Designing a nanobody against a phage tail assembly protein

The target is a phage tail assembly protein from Pseudomonadota.

Target sequence: MDITLKHPVKLATGQTIGKVTLRRPKVKDLKAAQRVSDKAEEQELALIALLAGLTPEDIEELDLADYKAIAESFRAMLDTQG

Starting nanobody, numbered sequentially along the chain: QVQLQESGGGLVQAGGSLRLSCAASGSLIRFMIVGWYRQAPGKEREFVAGITNGGSTKYADSVKGRFTISRDNDTVYLQMNSLKPEDTAVYYCAADFLPLLSGFAELAYWGQGTQVTVSS

Computed backbone of the complex, before any changes:
């Protein structure tokens, strides 16, 4: 699922992106994110980064409105029939 | 797709106890932060207690010392002791994978609610 960024972000690689693509989450992704930290916020950043093919540090650089759109897209993927 | 189901509500005498349970479809609750909320007739819905994926807990002042939120991999529980008529409400389980922006203030998934009635 593609999310167009209102505020393009510069990645740690130096690349600037205007789009984030999330793949569909698997149970293993949820487990991997849990292992990162006991803190729910850190687990969330790790999960979103994993699904986007980015680092948690890259996700932290997003505008909050763009992050909100990404979060909504994640929830929409979970609400579909398989 | 993600469905929450509460259980354990009912009628109890003041001073009594009830335990509410919340589960998510697909056994997904283990990956979520979970909160309990309640709404009495004519009142706004209020936060009761919350628990994170890692087990950290938060309580409304009105229930501290009487209610305990806990979890195992498949279920989140709200143990309600020393119940008062003022605790009468519909209790809702709510959960989210992504609490970063709102914490317990705005959770994405909600159960249908379970009635708790405390008689004098």
């Amino acid at each position: 699922m593609d999310i167009t960024l209102k505020h393009p972000v510069k990645l740690a690689t130096g690349q600037t992106i205007g789009k984030v693509t999330l793949r569909r989450p698997k149970v293993k992704d949820l487990k991997a994110a849990q292992r990162v930290s006991d803190k729910a916020e850190e687990q969330e950043l790790a999960l979103i980064a994993l699904l986007a093919g980015l680092t948690p540090e890259d996700i932290e650089e997003l505008d909050l409105a763009d992050y909100k759109a990404i979060a909504e897209s994640f929830r929409a993927m979970l609400d579909t029939q398989g | 797709q993600v469905q929450l189901q509460e259980s354990g509500g009912g009628l109890v005498q003041a001073g009594g106890s009830l335990r509410l349970s919340c589960a998510a479809s697909g056994s997904l609750i283990r990956f979520m932060i979970v909160g309990w909320y309640r709404q009495a007739p004519g009142k706004e819905r209020e936060f009761v207690a919350g628990i994170t994926n890692g087990g950290s807990t938060k309580y409304a002042d009105s229930v501290k010392g009487r209610f305990t939120i806990s979890r195992d991999n498949d279920t989140v529980y709200l143990q309600m002791n020393s119940l008062k008529p003022e605790d009468t409400a519909v209790y809702y389980c709510a959960a989210d994978f992504l609490p970063l922006l709102s914490g317990f203030a705005e959770l994405a998934y909600w159960g249908q609610g379970t009635q708790v009635t405390v008689s004098s």

All structures and binding effects described here come from computation and have not been measured in the laboratory.

The first variant changes the binder's leucine 28 to phenylalanine, phenylalanine 31 to tryptophan and isoleucine 33 to valine, all in CDR1, and predicted binding is reduced. In the starting design, Phe31 rests against the target's Leu30, Lys31 and Gln34, while the other two residues only graze the target. The larger rings may fit poorly, but the variant cannot be placed reliably enough to tell. The starting sequence remains the working design, the one on which each new variant is built.

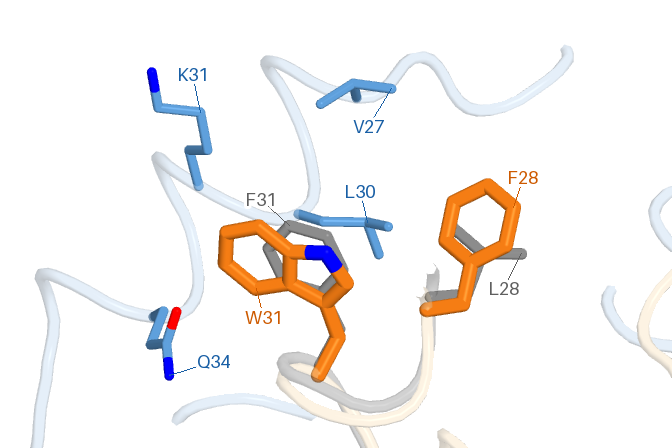
Phenylalanine 31 to tryptophan and leucine 28 to phenylalanine, with old side chains in gray, new ones in orange and the target's Val27, Leu30, Lys31 and Gln34 in blue. Only one of the repeated predictions is pictured each time, with dashes for its possible hydrogen bonds; a bond that most other predictions lack is treated as absent in the text.

With glycine 54 to glutamate in CDR2 and leucine 100 to glycine in CDR3, computed binding goes down sharply. The binder's Leu100 lies against the target's Glu41, Glu44, Leu45 and Tyr67, and its backbone hydrogen-bonds to Glu44. No dependable model of the variant emerges, but glycine would leave that site empty, and Glu54 could be repelled by the target's nearby Asp38.

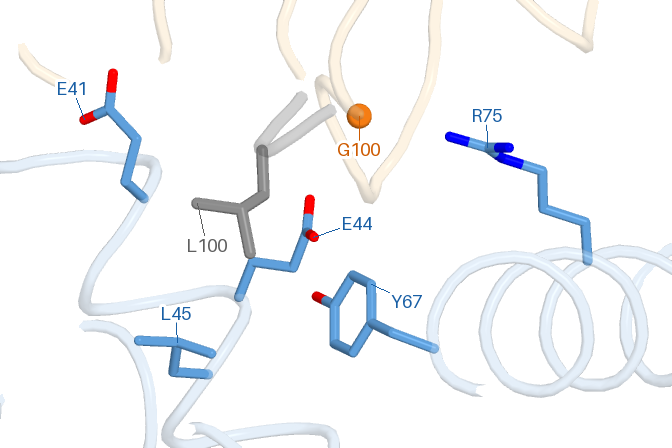
Leucine 100 to glycine, with the target's Glu41, Glu44, Leu45, Tyr67 and Arg75.

Changing phenylalanine 31 to tyrosine and glutamate 106 to aspartate leaves predicted binding essentially unchanged. Tyrosine keeps the ring and covers the same target residues, Leu30, Lys31 and Gln34. Neither acid at binder position 106 has a lasting contact with the target. The pair is not kept.

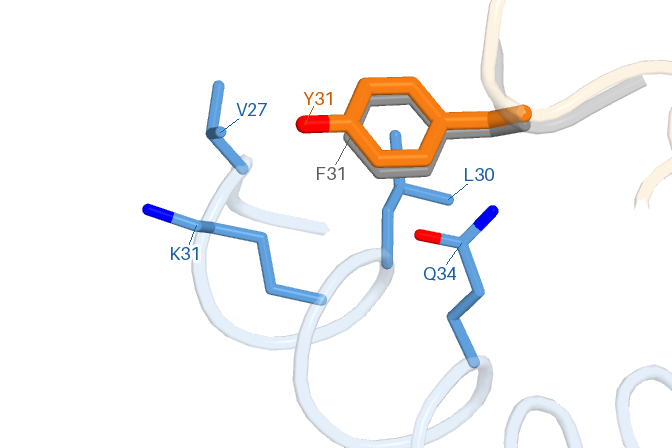
Phenylalanine 31 to tyrosine, beside the target's Val27, Leu30, Lys31 and Gln34.

A variant with leucine 28 to valine and leucine 100 to phenylalanine comes out behind in the prediction. The binder's Leu28 only brushes the target's Leu30, so the more extensively engaged position 100 is the likelier cause. A rigid ring may suit the space by the target's Leu45 and Tyr67 less well than leucine does, although the variant's position is uncertain.

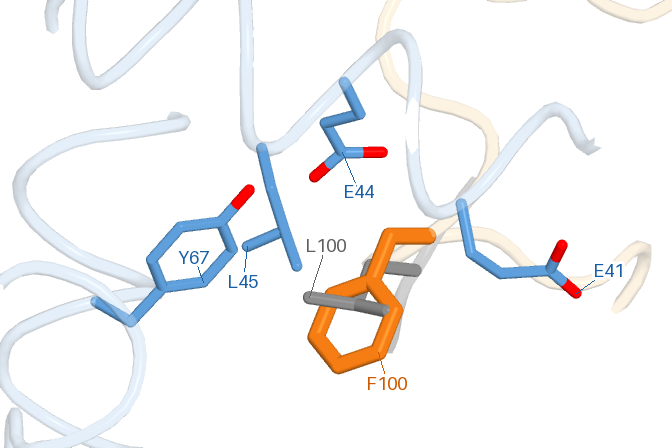
Leucine 100 to phenylalanine, among the target's Glu41, Glu44, Leu45 and Tyr67.

The next variant combines asparagine 53 to threonine, proline 99 to valine and leucine 100 to isoleucine, and predicted binding is greatly improved. Thr53 keeps the hydrogen bond that asparagine made to the target's Gln43, with less packing, and Ile100 keeps all of leucine's contacts. Where Pro99 touched only the target's Ala40, Val99 also reaches Glu41 and forms a backbone hydrogen bond to Glu44. Proline has no amide hydrogen to donate, so this bond is a plausible source of the gain, though the three replacements are not separated. The binder's Leu98 meanwhile loses its contact with the target's Ile48 and its backbone bond to Arg75. This variant becomes the working design.

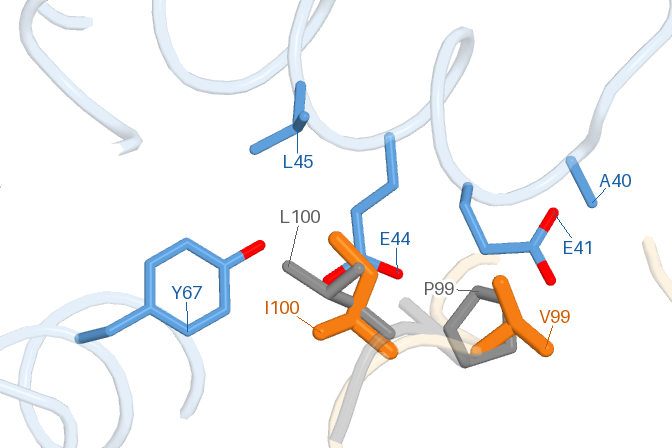
Leucine 100 to isoleucine and proline 99 to valine, with the target's Ala40, Glu41, Glu44, Leu45 and Tyr67.

Arginine 30 to aspartate, together with isoleucine 100 to tyrosine, is predicted to impair binding severely. The binder's Arg30 hydrogen-bonds through its backbone to the target's Gln34, and Ile100 sits against the target's Leu45 and Tyr67. The new contacts are unresolved, but either the charge reversal or the bulky ring could be responsible.

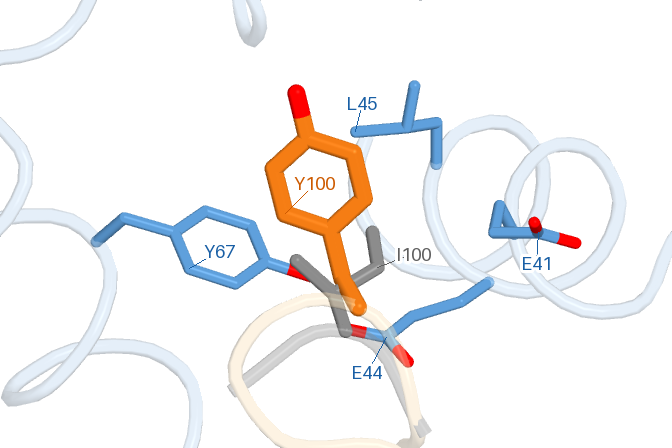
Isoleucine 100 to tyrosine, beside the target's Glu41, Glu44, Leu45 and Tyr67.

Threonine 52 to valine, leucine 98 to tryptophan and isoleucine 100 to lysine give a variant that is predicted to bind far worse. The binder's Thr52 is marginal, but Leu98 nestles among the target's Glu44, Ala71, Phe74 and Arg75, where tryptophan may be too large. Lys100 might seem a good partner for the target's Glu41 and Glu44, yet isoleucine probably uses their hydrocarbon stems as a packing surface. No trustworthy placement is available to test either idea.

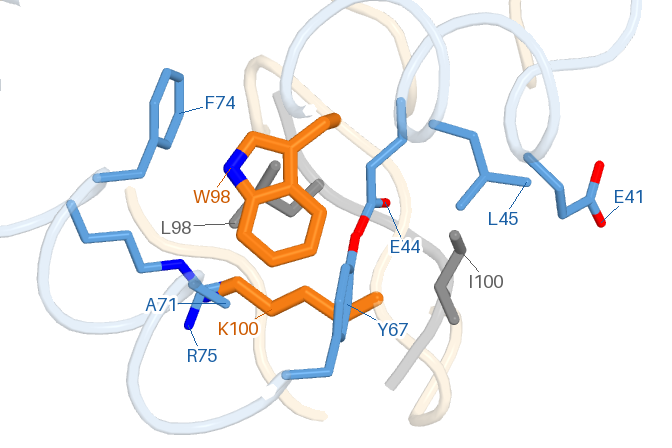
Leucine 98 to tryptophan and isoleucine 100 to lysine, overlaid on the working design's pose, with the target's Glu41, Glu44, Leu45, Tyr67, Ala71, Phe74 and Arg75.

When arginine 30 goes to leucine and tyrosine 109 to serine, computed binding falls steeply. Leu30 in the binder preserves the backbone bond to the target's Gln34, and Ser109 gives up only a glancing touch on the target's Leu78. These small differences do not explain the loss, and the working design stays as it is.

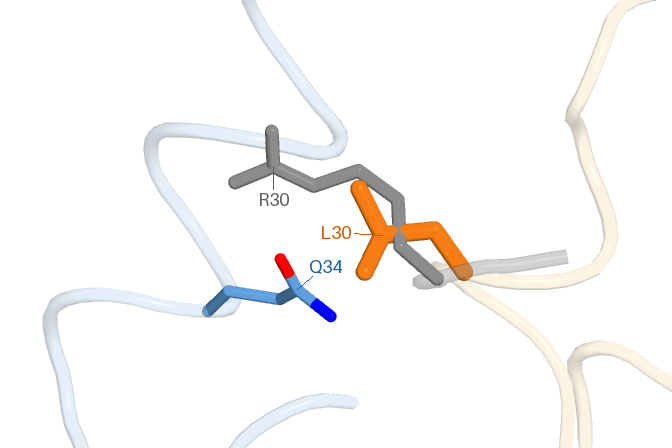
Arginine 30 to leucine, next to the target's Gln34.

Pairing phenylalanine 31 to tyrosine with tyrosine 109 to isoleucine is predicted to improve binding. Tyr31 meets the target's Leu30, Lys31 and Gln34 just as phenylalanine did, while Ile109 loses the faint contact with the target's Leu78. The contacts offer no reason for the gain. Tyr31 was part of a neutral pair earlier, which hints at a role for Ile109, but that was in a different background. Both replacements enter the working design.

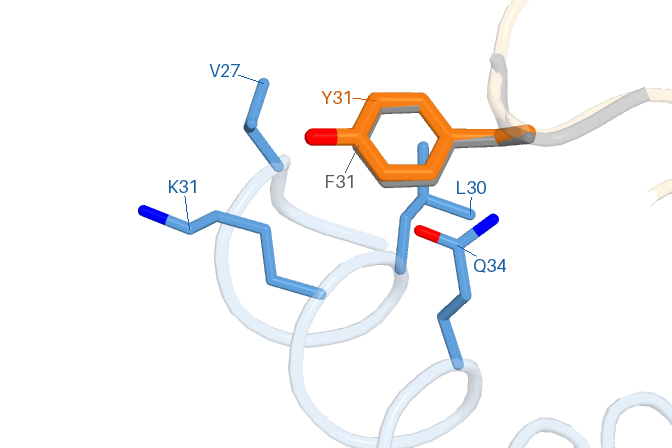
Phenylalanine 31 to tyrosine, with the target's Val27, Leu30, Lys31 and Gln34.

Three aromatic replacements, arginine 30 to tryptophan, leucine 98 to phenylalanine and isoleucine 100 to tyrosine, put the next variant far behind in the prediction. Trp30 adds packing and another hydrogen bond with the target's Gln34, and Phe98 extends to the target's Ile48. Tyr100, however, keeps its backbone bond but no longer packs against the target's Glu44 or Leu45. A poorer fit at position 100 may outweigh the additions, or the added bulk may itself be unwelcome.

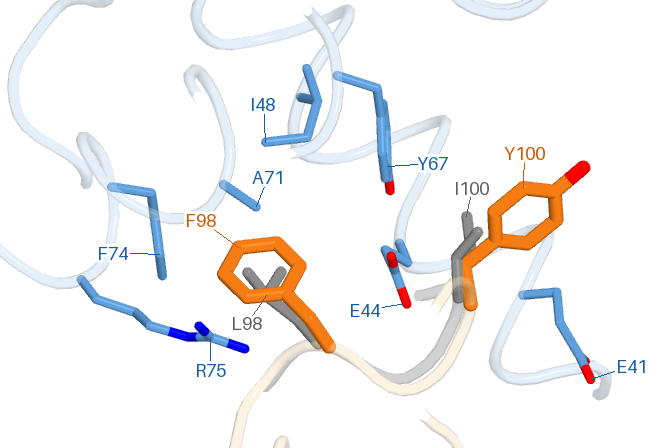
Leucine 98 to phenylalanine and isoleucine 100 to tyrosine, among the target's Glu41, Glu44, Ile48, Tyr67, Ala71, Phe74 and Arg75.

Predicted binding is greatly reduced by glycine 54 to threonine with valine 99 to asparagine. Val99 offers a small nonpolar surface to the target's Ala40 and Glu41, and a polar amide there may shed water without finding a partner. Threonine could also strain CDR2 near the target's Asp38, since glycine allows turns that other residues resist. The variant's own contacts remain uncertain.

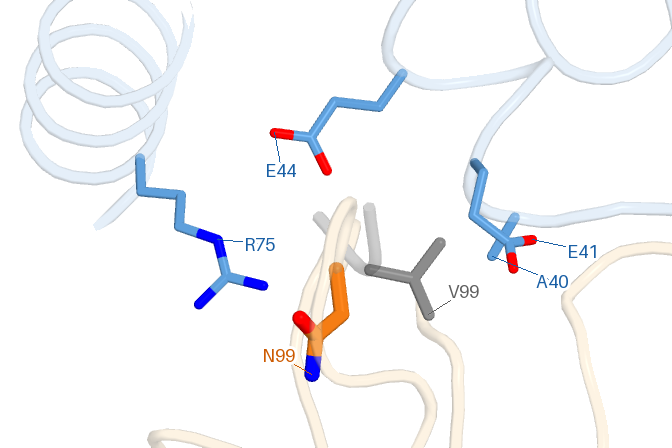
Valine 99 to asparagine, with the target's Ala40, Glu41, Glu44 and Arg75.

A variant carrying tyrosine 31 to glutamine, threonine 53 to tyrosine and aspartate 96 to glutamate is predicted to bind much worse. It disturbs three separate contacts: the ring against the target's Leu30, Lys31 and Gln34, the hydrogen bond to its Gln43, and the salt bridge to its Arg75. Without a reliable model, the loss cannot be traced to any one of them.

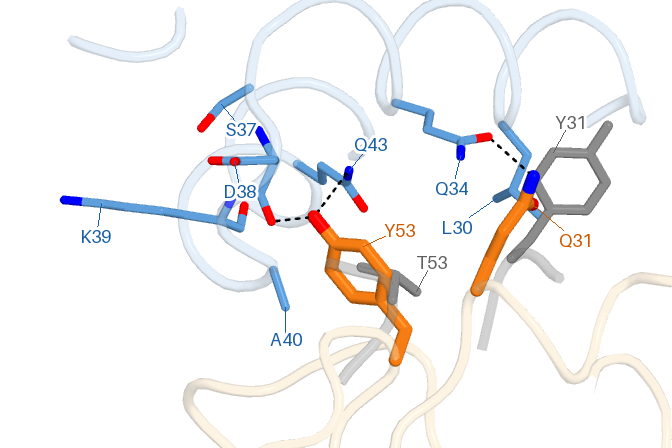
Threonine 53 to tyrosine and tyrosine 31 to glutamine, with target residues including Leu30, Gln34, Asp38, Ala40 and Gln43.

Aspartate 96 to glutamate and valine 99 to isoleucine each add a single carbon, and computed binding goes down a long way. Glu96 still forms the salt bridge to the target's Arg75, and Ile99 keeps valine's contacts. Elsewhere, the binder's Glu106 gains a backbone bond to Arg75, while Leu98 stops packing against that arginine. This rearrangement suggests that CDR3 is sensitive to side-chain length even when the chemistry is conserved.

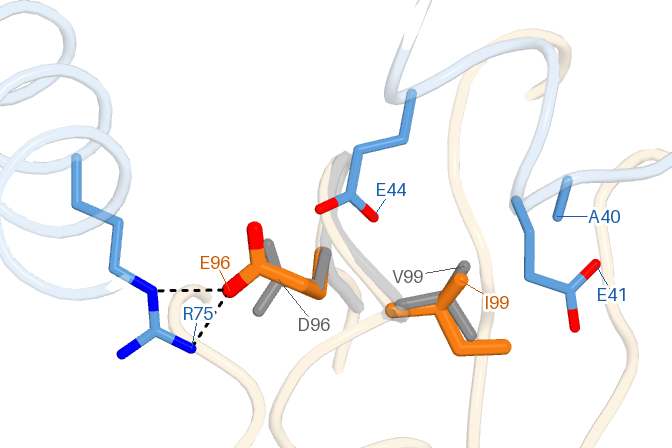
Valine 99 to isoleucine and aspartate 96 to glutamate, beside the target's Ala40, Glu41, Glu44 and Arg75.

With tyrosine 31 to phenylalanine, leucine 98 to phenylalanine and isoleucine 100 to threonine, the design comes out far behind in the prediction and has no well-defined position on the target. Phe31 made the same contacts as tyrosine in earlier designs, so suspicion falls on CDR3. Threonine is branched like isoleucine but smaller and polar, probably a poor match for the target's Leu45 and Tyr67, and Phe98 may crowd its site.

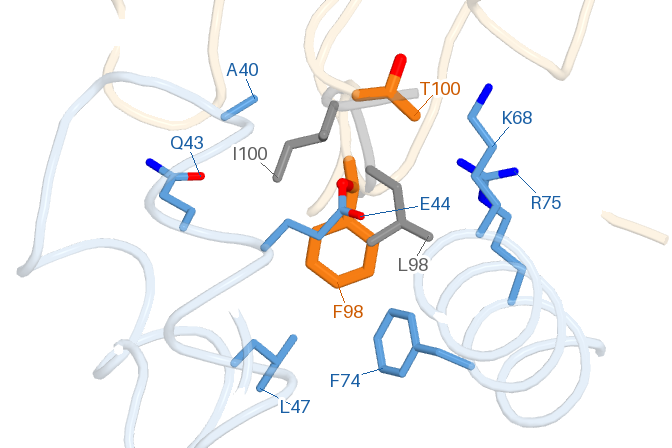
Leucine 98 to phenylalanine and isoleucine 100 to threonine, with target residues including Ala40, Glu44, Lys68, Phe74 and Arg75.

Tyrosine 31 to phenylalanine, this time with valine 99 to asparagine, is predicted to impair binding heavily. The binder again cannot be placed with confidence. Both variants containing Asn99 fare badly, which supports, without proving, a preference for a nonpolar side chain against the target's Ala40 and Glu41.

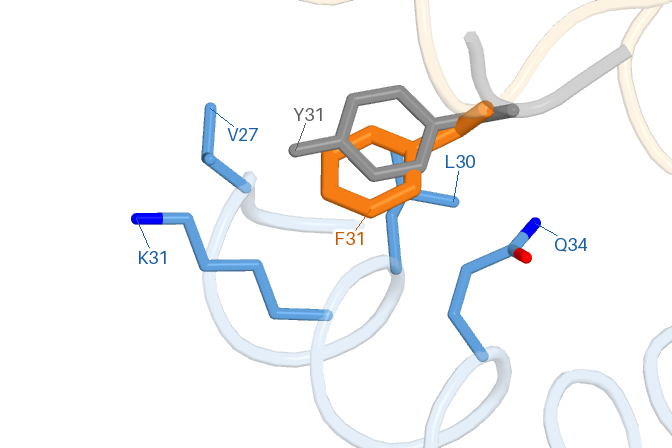
Tyrosine 31 to phenylalanine, near the target's Val27, Leu30, Lys31 and Gln34.

Computed binding drops sharply with threonine 53 to asparagine, aspartate 96 to alanine and phenylalanine 97 to glycine. Asn53 bonded to the target's Gln43 in the starting design and seems the mildest change. Alanine cannot form the salt bridge to the target's Arg75, and glycine removes the ring that lies against the target's Leu30, Phe74 and Leu78. Losing both would plausibly loosen CDR3, though the variant's structure is uncertain.

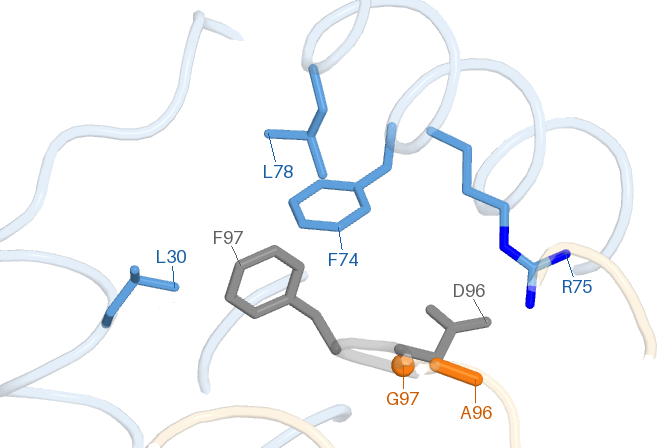
Phenylalanine 97 to glycine and aspartate 96 to alanine, overlaid on the working design's pose, with the target's Leu30, Phe74, Arg75 and Leu78.

Leucine 28 to tyrosine and tyrosine 31 to tryptophan give a variant for which predicted binding is much reduced. Tyr28 makes fuller contact with the target's Leu30, Trp31 keeps tyrosine's partners, and the binder's Leu101 newly reaches the target's Leu64. However, the backbone bond from the binder's Arg30 to the target's Gln34 disappears. The larger rings may push CDR1 out of place, at a cost the extra packing does not repay.

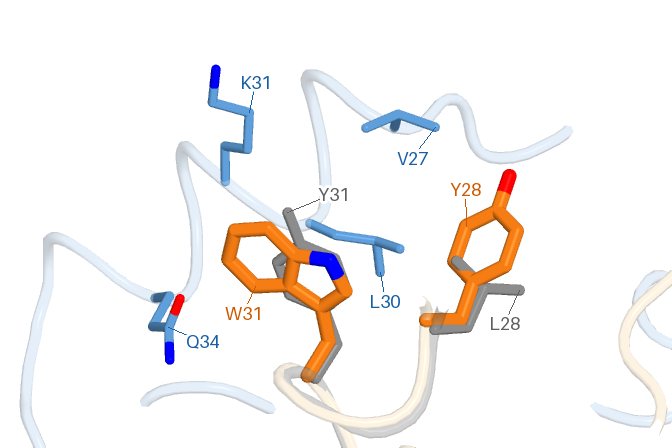
Tyrosine 31 to tryptophan and leucine 28 to tyrosine, against the target's Val27, Leu30, Lys31 and Gln34.

Changing leucine 28 to glycine, arginine 30 to histidine and glycine 54 to glutamine is predicted to make binding far worse. Of the original residues, only Arg30 has a firm contact, through its backbone to the target's Gln34. Adding a glycine to one loop and removing one from another could alter both shapes, but the model is too uncertain to show this.

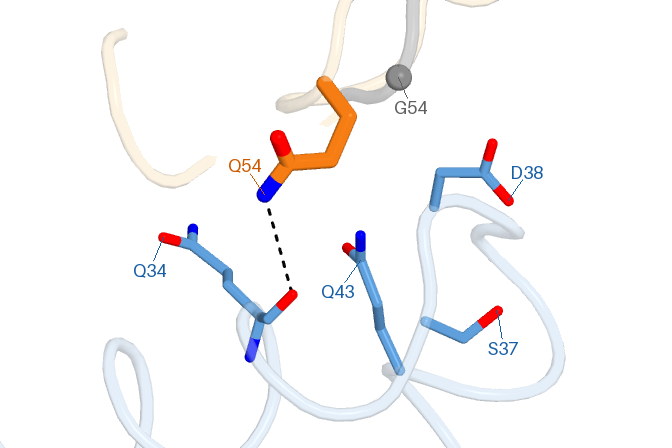
Glycine 54 to glutamine, with the target's Gln34, Ser37, Asp38 and Gln43.

A variant with tyrosine 31 to alanine, leucine 98 to phenylalanine and valine 99 to leucine falls far behind in the prediction. Ala31 still touches the target's Leu30 but cannot reach its Lys31 or Gln34. Leu99 keeps the backbone bond to the target's Glu44 but leaves Ala40, and the binder's Phe97 loses the target's Leu30. Phe98 again reaches the target's Ile48, which apparently does not compensate for the thinner packing elsewhere.

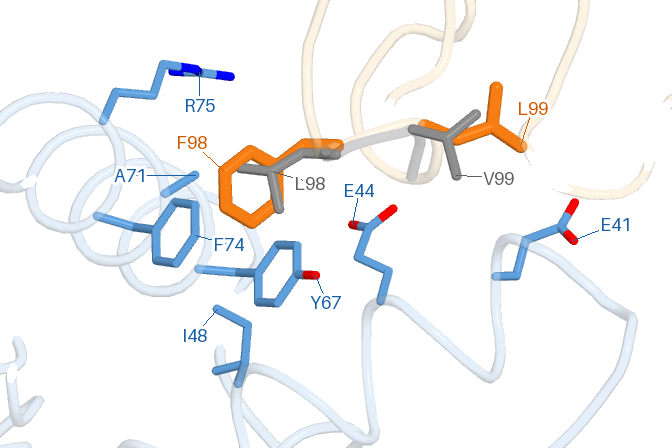
Leucine 98 to phenylalanine and valine 99 to leucine, among the target's Glu41, Glu44, Ile48, Tyr67, Ala71, Phe74 and Arg75.

The best design overall therefore carries five replacements: phenylalanine 31 to tyrosine, asparagine 53 to threonine, proline 99 to valine, leucine 100 to isoleucine and tyrosine 109 to isoleucine. It is predicted to bind far better than the starting nanobody, with moderate confidence in the modelled interface.

Final sequence: QVQLQESGGGLVQAGGSLRLSCAASGSLIRYMIVGWYRQAPGKEREFVAGITTGGSTKYADSVKGRFTISRDNDTVYLQMNSLKPEDTAVYYCAADFLVILSGFAELAIWGQGTQVTVSS

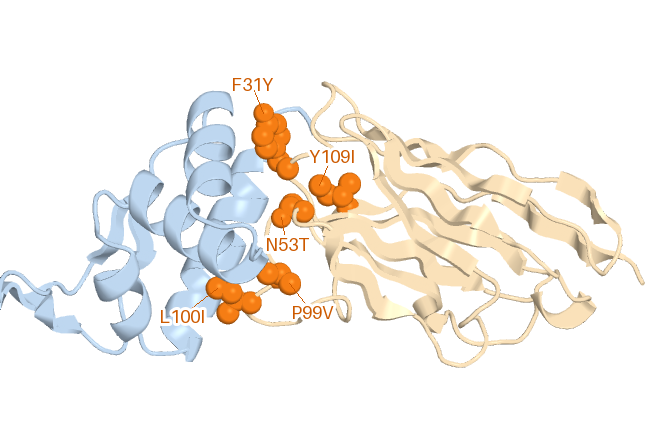
The final complex, with the target in pale blue, the binder in pale orange and the side chains that differ from the start as orange spheres.

Against this target, the predictions favor a CDR3 that lays closely fitted nonpolar side chains on the helices, anchored by a salt bridge from Asp96 to the target's Arg75. The binder's Phe97 covers the target's Leu30, Phe74 and Leu78, and Leu98 sits by the target's Ala71 and Phe74. Position 99 appears to need a small nonpolar residue such as valine, and position 100 a branched aliphatic one such as isoleucine, both with backbone bonds to the target's Glu44. The binder's Leu101 adds contact with the target's Tyr67 and Lys68, and Ala108 with Arg75. Outside CDR3, the models favor a single aromatic ring at position 31, Arg30 with its backbone bond to the target's Gln34, and a small hydrogen-bonding residue at position 53 facing the target's Gln43.

The predictions disfavor aromatic rings at binder positions 98 and 100, polar or charged side chains at 99 and 100, lengthening at 96 and 99, extra bulk in CDR1, and the loss of Gly54 or the Phe97 ring. Because every variant changes several residues at once, these preferences are inferences from combinations. Together they suggest that preserving fit and backbone hydrogen bonds matters more here than adding contacts with larger side chains.